# Substitutions in a nanobody against a TonB-like protein

The target is a TonB-like protein from *Gallaecimonas pentaromativorans*.

Target sequence: MKRILLPALLALAGCSEQPEPQACQGLAACAAQMQQRVVSHADWVCHPELAQYLVVVTVRLDRQGQALGLGVSHSSGNSMVDNQSLEAVQQSLPLYEVSSLSDADFAEASEINFTFAGLDR

Starting nanobody, numbered sequentially: QVQLQESGGGLVQPGGSLRLSCSASGSSLDNYFLGWYRQALGKQRELVANISPGGATNYIDSVKGRFTISRDNAKNMVYLQMNSLKPEDTAVYFCNAIDIRGLLNLNPKIYWGQGTQVTVSS

Here is the predicted structure of the unmutated complex.
């Protein structure tokens, strides 16, 4: 099995290497994978001068992981930070991980609150 | 599981000062974003200021230079020093805590206090 072994020291996008898409099993693993993918699209979280900001983006999903509704539910007070966080969720669609969940787990994951917080210095 | 309680509100003249306090019980605040929000009559609740776990502060433009947020983790407290108060600062002020330790919060643990009234009028 050959993995992409490039270290996260490359400062290209986000704070870490983007994960490869993988099948996930169960709500916790799929939630962690979605969070990692979404946050990897949010460049602002890697800038120490933006560590004061917090954004919550809420998305409602169908069974295929397409957005039925999307919006900033908790604004940072900075429109650029809010918009970049919203765009990070948009760039991650479809959130295909939810299609592997049981009906009960999907009901819990059909509305997801993605939290974006800047790195502490 | 976290309970937040605000204090320090009241009636003050324009140009005056108040210090709001928020005490937390039930958990340490060390890993929380802490904040103050306000809601004026007939308006939506808006952010006033927040402070990150590492102490980074954020203020809306209308309060920059007049308000100061701070935290005392040893006492499980967050504060809002409000100087040069104006009538438009009149609102119910709410303390807020958001737990950022989880990888994904399908329903993030967001805690609110009950609110304290601040009234700025002559």
């Amino acid at each position: 099995m050959k993995r992409i072994l490039l270290p996260a020291l490359l400062a290209l996008a986000g704070c870490s290497e983007q994960p490869e898409p993988q099948a996930c099993q169960g709500l916790a693993a799929c939630a962690a994978q979605m969070q990692q993918r979404v946050v990897s699209h949010a460049d602002w979280v890697c800038h120490p001068e933006l560590a004061q900001y917090l954004v919550v983006v809420t998305v409602r999903l169908d069974r295929q992981g397409q957005a039925l509704g999307l919006g900033v539910s908790h604004s940072s007070g900075n429109s650029m930070v809010d918009n970049q966080s919203l765009e990070a969720v948009q760039q991650s669609l479809p959130l295909y991980e939810v299609s592997s969940l049981s009906d009960a787990d999907f009901a819990e994951a059909s509305e997801i609150n993605f939290t974006f917080a800047g790195l502490d210095r | 599981q976290v309970q937040l309680q605000e204090s320090g509100g009241g009636l003050v003249q324009p140009g005056g000062s108040l210090r709001l306090s928020c005490s937390a019980s039930g958990s340490s605040l060390d890993n929380y974003f802490l904040g103050w929000y306000r809601q004026a009559l007939g308006k939506q609740r808006e952010l006033v200021a927040n402070i990150s776990p590492g102490g980074a502060t954020n203020y809306i433009d209308s309060v920059k230079g007049r308000f100061t947020i701070s935290r005392d983790n040893a006492k499980n407290m967050v504060y809002l020093q409000m100087n040069s108060l104006k009538p438009e600062d009149t609102a119910v002020y709410f303390c807020n805590a958001i737990d950022i330790r989880g990888l994904l919060n399908l329903n993030p643990k967001i805690y609110w206090g009950q609110g304290t009234q601040v009234t700025v009028s002559s």

All structures and binding outcomes here are computed, and none comes from a measurement.

## 1. Thr57Arg + Asn58Tyr + Leu106Ile + Pro108Leu

Predicted annotation for Thr57Arg + Asn58Tyr + Leu106Ile + Pro108Leu: affinity-reducing. In the binder's CDR2, residue 57 stays peripheral, while residue 58 moves its hydrogen bond from the backbone of target Ser76 to Gly77. In CDR3, residue 106 trades target Ile112 for Ala31, and Leu108 adds target Val56. Binder Phe33 loses target Ala117, and binder Asn50 its hydrogen bond to target Gln52. No single substitution can be blamed, and the starting design stays.

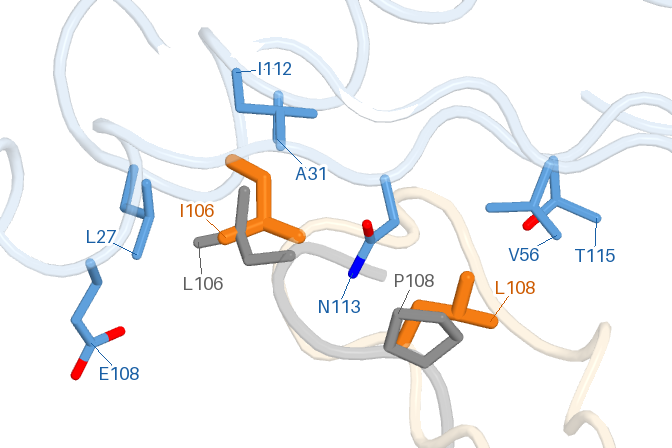
Leu106Ile + Pro108Leu, with old side chains in gray, new ones in orange, and target residues including Ala31, Val56, Ile112 and Asn113 in blue. Only one of the repeated predictions is pictured each time, with dashes for its possible hydrogen bonds; the description keeps to bonds found in a majority of the models.

## 2. Ile98Leu

If we introduce Ile98Leu, we expect roughly steady binding. Either isomer at this CDR3 position rests against target Leu54, so the hydrophobic contact seems indifferent to where the side chain branches. Ile98 is retained.

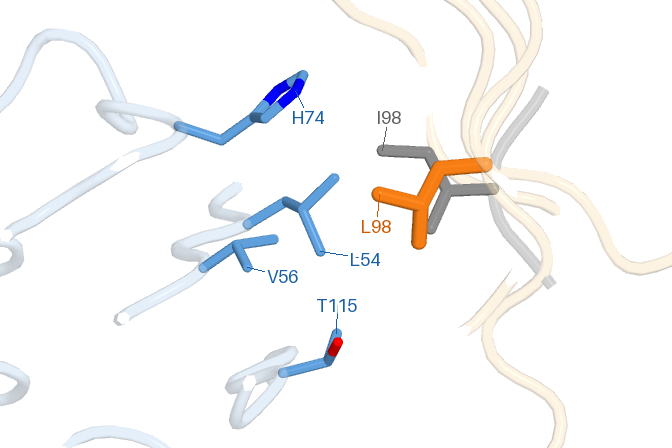
Ile98Leu beside target Leu54, Val56, His74 and Thr115.

## 3. Phe33Pro

Here's what Phe33Pro does to this binder: it sharply lowers predicted affinity. Phe33, in CDR1, lies against target Gln52, Tyr53, Leu54 and Ala117, whereas the mutant cannot be placed reliably. Proline removes a broad aromatic surface and may also distort the backbone. Phe33 stays.

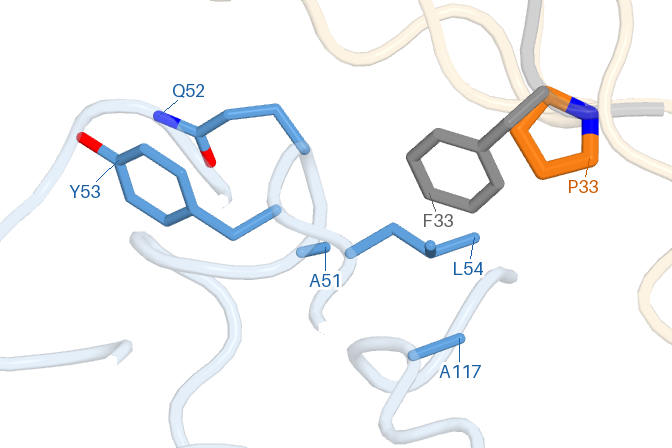
Phe33Pro with target Gln52, Tyr53, Leu54 and Ala117.

## 4. Asn107Ser

Introducing Asn107Ser is predicted to leave binding to the target essentially intact. Both small polar residues only graze target Asn113 from CDR3, which may explain the tolerance. Binder Phe33 loses its contact with target Ala117 at no evident cost. The substitution is not kept.

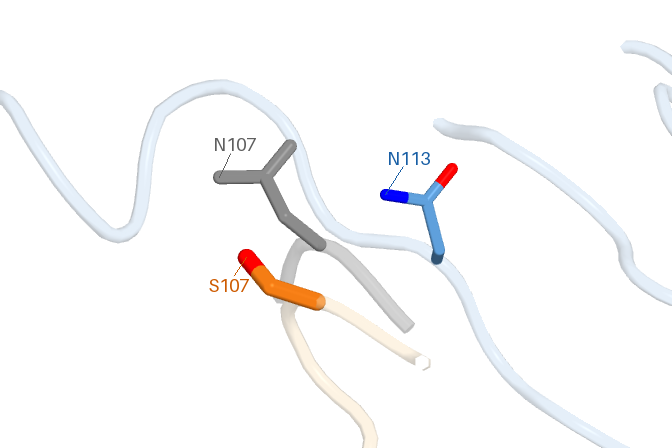
Asn107Ser next to target Asn113.

## 5. Asn50Gly + Pro53Ile + Asn105Ala

The binder with Asn50Gly + Pro53Ile + Asn105Ala is a far weaker predicted hit than the best design so far. Binder Asn50 normally hydrogen-bonds to the backbone of target Gln52, while binder Pro53 and Asn105 make only glancing contact. The mutant has no dependable bound structure. Losing the Asn50 amide is a plausible cause, though it is not isolated. All three are dropped.

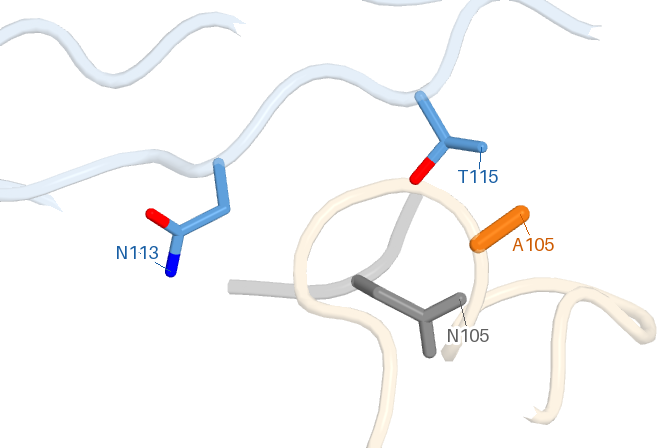
Asn105Ala near target Asn113 and Thr115.

## 6. Asn58Asp

Computed annotation for Asn58Asp: strongly affinity-reducing. Binder Asn58 sits against target Gln52 and Tyr53 and hydrogen-bonds to the backbone of target Ser76. With aspartate, no convincing complex emerges. The shape is almost unchanged, so the likely trouble is a negative charge that, unlike the amide, cannot donate a hydrogen bond to a backbone carbonyl. Asn58 stays.

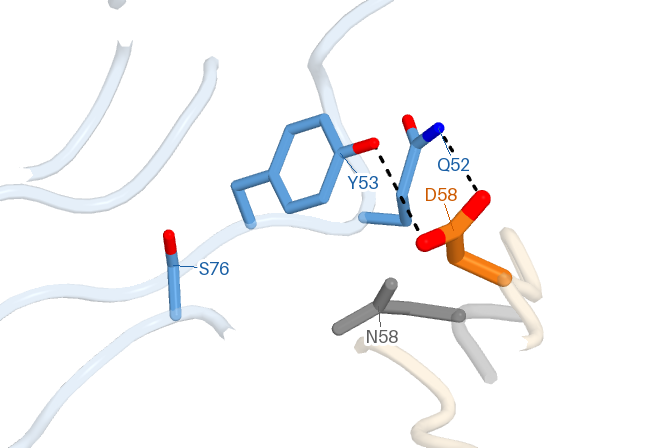
Asn58Asp with target Gln52, Tyr53 and Ser76.

## 7. Leu104Val

If we introduce Leu104Val, what we see is tighter modelled binding. In CDR3, Leu104 only skims target Ala31 and Gln35. Val104 instead settles between Val38 and Val39 on a target helix and Phe114 and Phe116 on a target strand. Binder Leu47, in the framework, gains target Ser76, and binder Leu103 meets target Val45.

The backbones of binder residues 103, 105 and 107 now hydrogen-bond to those of target Ala117, Thr115 and Asn113, respectively. Valine is compact and favors extended backbones, so it probably both fits the hydrophobic groove and encourages this strand-like pairing. This mutant becomes the best design so far.

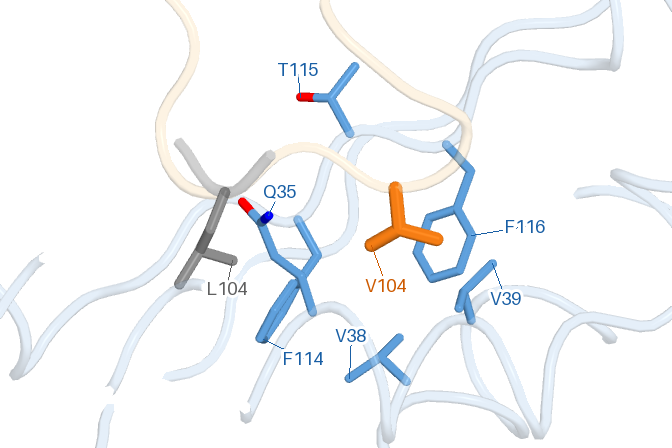
Leu104Val, with the old binder laid onto the new pose, among target Val38, Val39, Phe114 and Phe116.

## 8. Gly54Pro + Ile98Val + Leu103Lys + Asn107Arg

Here's what Gly54Pro + Ile98Val + Leu103Lys + Asn107Arg does: it lowers computed affinity. Binder residue 103 loses its packing against target Cys15, Val39, Val45 and Leu119, a nonpolar patch probably ill suited to lysine, along with its backbone bond to target Ala117. Binder Arg107 gives up the pairing with target Asn113. In CDR2, Pro54 touches target Arg121 but loses the backbone bond to Asp120, while binder Val98 still reaches target Leu54. These effects cannot be separated, and nothing is carried forward.

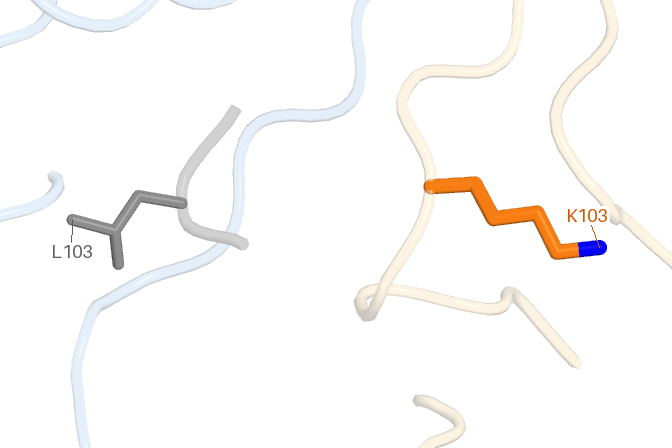
Leu103Lys, with the old binder laid onto the new pose and no target residue near enough to draw.

## 9. Pro108Tyr

Introducing Pro108Tyr is expected to lower binding to the target. Binder Pro108 leans on target Thr115, whereas tyrosine reaches target Val56 and Asn113, and the binder shifts. New contacts form with target His74 and Ala31, but binder Leu47 leaves target Ser76, and binder Leu103 loses both target Val45 and its backbone bond to Ala117. The bulky ring appears to force a less favorable arrangement. It is not adopted.

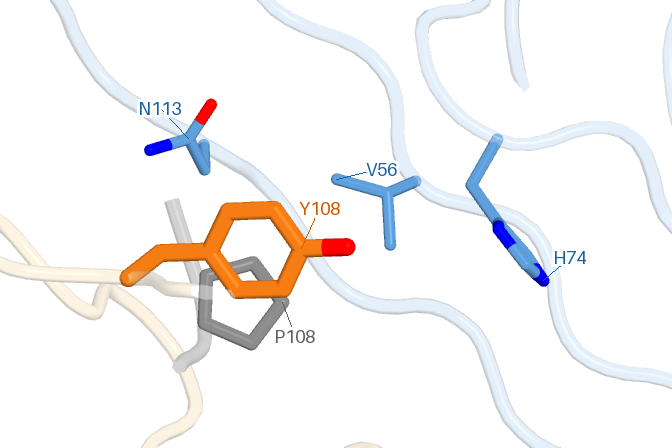
Pro108Tyr, with the old binder laid onto the new pose, near target Val56, His74 and Asn113.

## 10. Phe33Tyr + Asn50Ile + Ser52Phe + Asn105Gln

The binder with Phe33Tyr + Asn50Ile + Ser52Phe + Asn105Gln is modelled as a much weaker hit than the best design so far. Binder Phe52 spreads over target Ala51, Gln52, Tyr53 and Asp120 but forfeits serine's hydrogen bond to Asp120. Binder residues 33, 50 and 56 all lose their hold on target Gln52. Binder Gln105 keeps the backbone pairing with target Thr115 but not the side-chain bond. The added hydrophobic surface seems a poor exchange for well-placed polar groups, and the set is discarded.

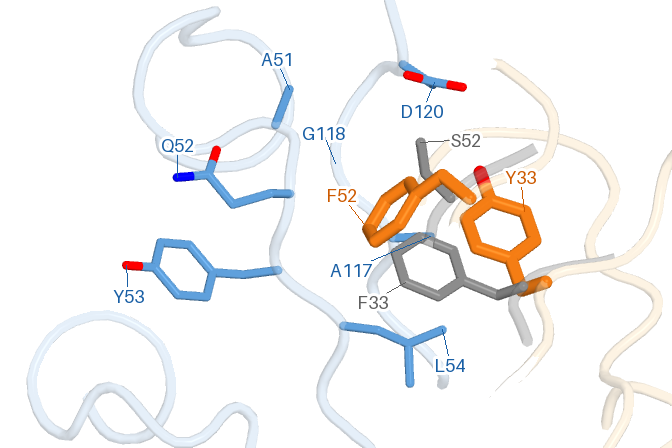
Phe33Tyr + Ser52Phe with target Ala51, Gln52, Tyr53, Leu54, Ala117 and Asp120.

## 11. Phe33Gln + Pro53Lys + Leu106Gln + Asn107His

Predicted annotation for Phe33Gln + Pro53Lys + Leu106Gln + Asn107His: severely affinity-reducing. The mutant's placement is too uncertain to read contacts from. It lacks the Phe33 ring, the Leu106 side chain that covers target Ala31, Gln35, Ile112 and Phe114, and the Asn107 amide that bonds to the target backbone. Making hydrophobic anchors polar probably contributes, though individual costs are unknown. None is kept.

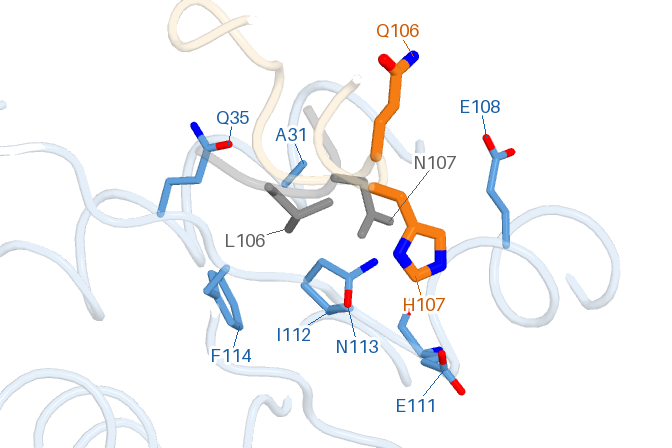
Leu106Gln + Asn107His, with the mutant laid onto the earlier pose, near target Ala31, Gln35, Ile112, Asn113 and Phe114.

## 12. Ser52Tyr + Asn105His + Asn107Tyr

If we introduce Ser52Tyr + Asn105His + Asn107Tyr, the prediction is far looser binding. The original side chains hydrogen-bond to target Asp120 and the backbones of target Thr115 and Asn113, respectively. The mutant yields no trustworthy complex, perhaps because rings cannot reproduce the short reach of these polar groups. The Leu104Val design stands.

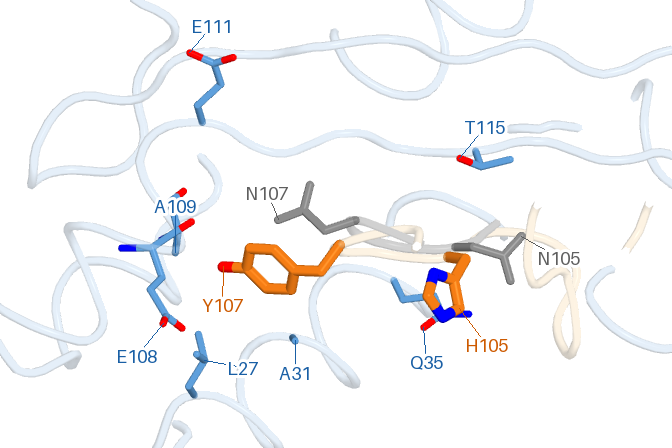
Asn105His + Asn107Tyr with target residues including Ala31, Gln35, Glu111 and Thr115.

## 13. Gly54Arg + Ile100Val + Leu103Ala + Pro108Ala

Here's what Gly54Arg + Ile100Val + Leu103Ala + Pro108Ala does to this binder: it raises predicted affinity. Binder Arg54 keeps the backbone bond to target Asp120 and adds packing and hydrogen bonds with Asp120 and Arg121 at the target's C-terminus, where carboxylates may suit its positive charge.

The CDR3 side chains all shrink. Val100 holds target Ala117 but releases Leu54, binder Ala103 retains target Val45 and the pairing with Ala117, and binder Ala108 just brushes target Thr115. Elsewhere, binder Tyr37 meets target His74, and target Gln35 gains a bond to the backbone of binder Val104 while losing its packing with binder Leu106. The gain belongs to the set, and all four are carried forward.

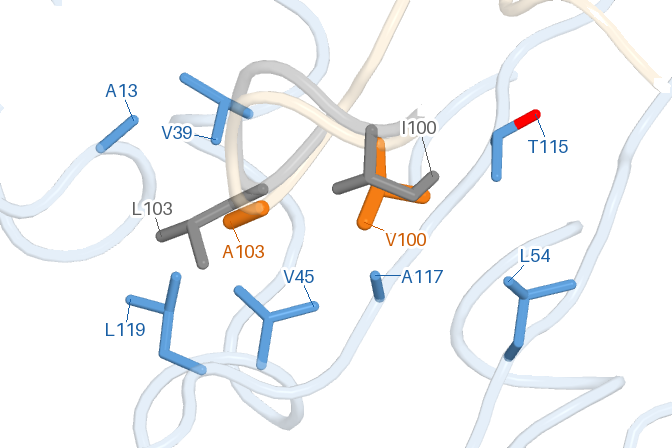
Ile100Val + Leu103Ala with target Val39, Val45, Leu54, Ala117 and Leu119.

## 14. Leu106Ile

Introducing Leu106Ile leaves computed binding about the same. Both isomers contact target Ala31, Ile112 and Phe114. Isoleucine packs against target Gln35 but loses a backbone hydrogen bond to it, an apparently even trade. The best design so far is unchanged.

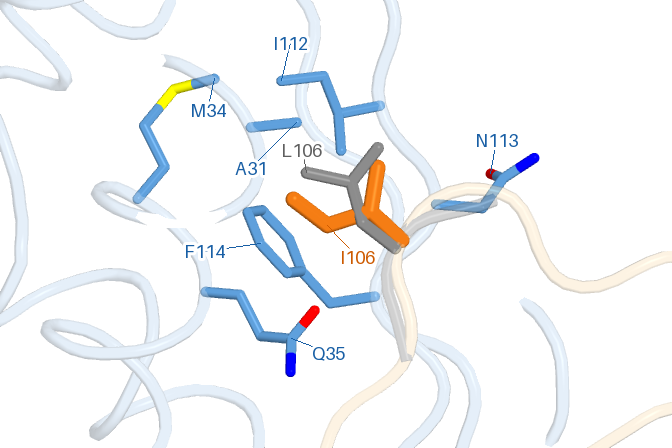
Leu106Ile among target Ala31, Met34, Gln35, Ile112 and Phe114.

## 15. Asp99Leu + Arg101Thr + Leu106Ile

The binder with Asp99Leu + Arg101Thr + Leu106Ile is a stronger predicted hit than the best design so far. Binder Ile106 repeats the trade that is neutral on its own, which points to the other CDR3 substitutions or to the combination. Yet binder residue 99 has no consistent target contact in either form, and Thr101 gains only a faint one with target Arg121. Binder Val104 adds packing with target Gln35, while binder Tyr37 loses target His74.

These contacts do not explain the gain well, although removing the charges might alter the loop's preferred shape. All three are kept.

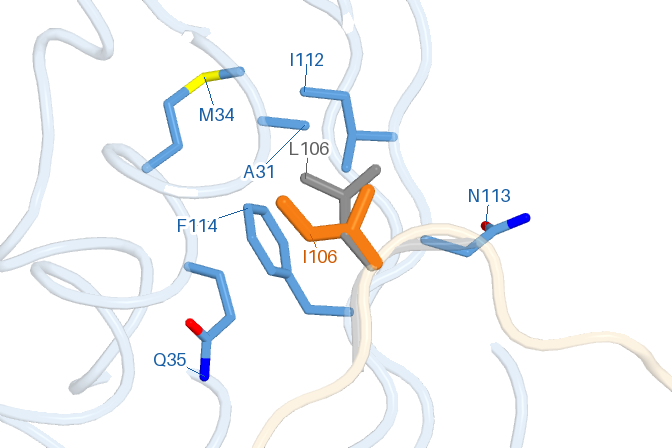
Leu106Ile with target Ala31, Gln35, Ile112, Asn113 and Phe114.

## 16. Ala108Pro

Modelled annotation for Ala108Pro: affinity-reducing. Restoring proline recovers packing against target Thr115, but the side chain of binder Arg54 loses its bond to the backbone of target Asp120. This reversal isolates a benefit of alanine in this background, possibly because a less constrained CDR3 lets the binder seat better. Ala108 stays.

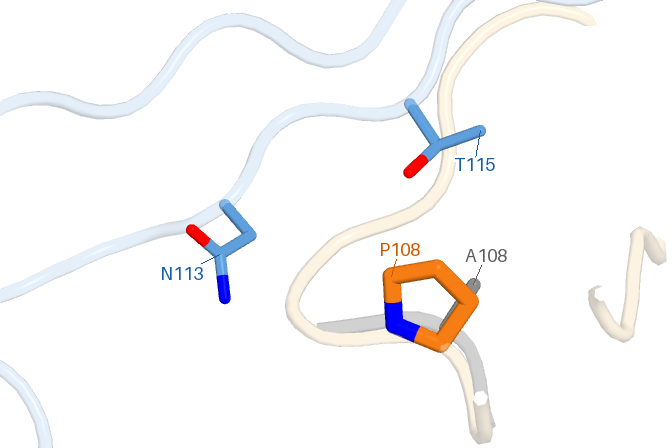
Ala108Pro beside target Asn113 and Thr115.

## The final design and what the target favors

The overall best is mutant 15, predicted to bind far better than the start, with a confidently modelled interface. It carries Gly54Arg + Asp99Leu + Ile100Val + Arg101Thr + Leu103Ala + Leu104Val + Leu106Ile + Pro108Ala.

Final sequence: QVQLQESGGGLVQPGGSLRLSCSASGSSLDNYFLGWYRQALGKQRELVANISPRGATNYIDSVKGRFTISRDNAKNMVYLQMNSLKPEDTAVYFCNAILVTGAVNINAKIYWGQGTQVTVSS

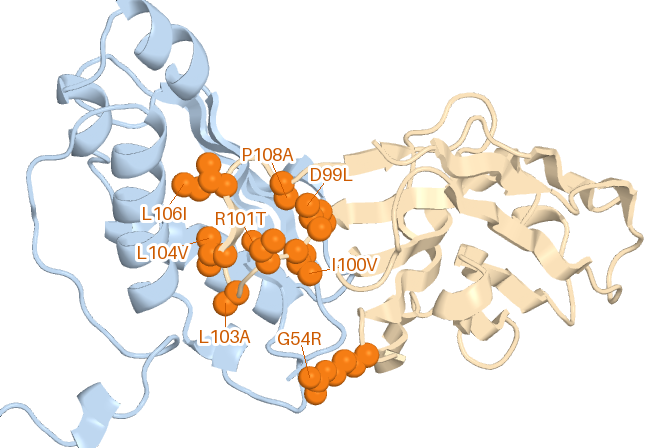
The final complex, with the target in pale blue, the binder in pale orange and side chains that differ from the start as orange spheres.

The predictions favor a CDR3 that pairs with the target strand from Asn113 to Ala117. Binder Asn105 and Asn107 reinforce that pairing with short amides, while valine at 104 and leucine or isoleucine at 106 fill the groove between the target's helix and strand. Nonpolar residues suit binder positions 98, 100 and 103, and alanine is preferred at 108.

Around target Gln52, they favor binder Phe33 for packing and neutral amides at binder 50 and 58. Binder Ser52 and Arg54 hold target Asp120, although neither is tested alone.

The predictions argue against proline at binder 33, aspartate at 58, and tyrosine or proline at 108. Combined mutants suggest, less firmly, avoiding lysine at 103, glutamine at 33 or 106, and rings at 52, 105 or 107.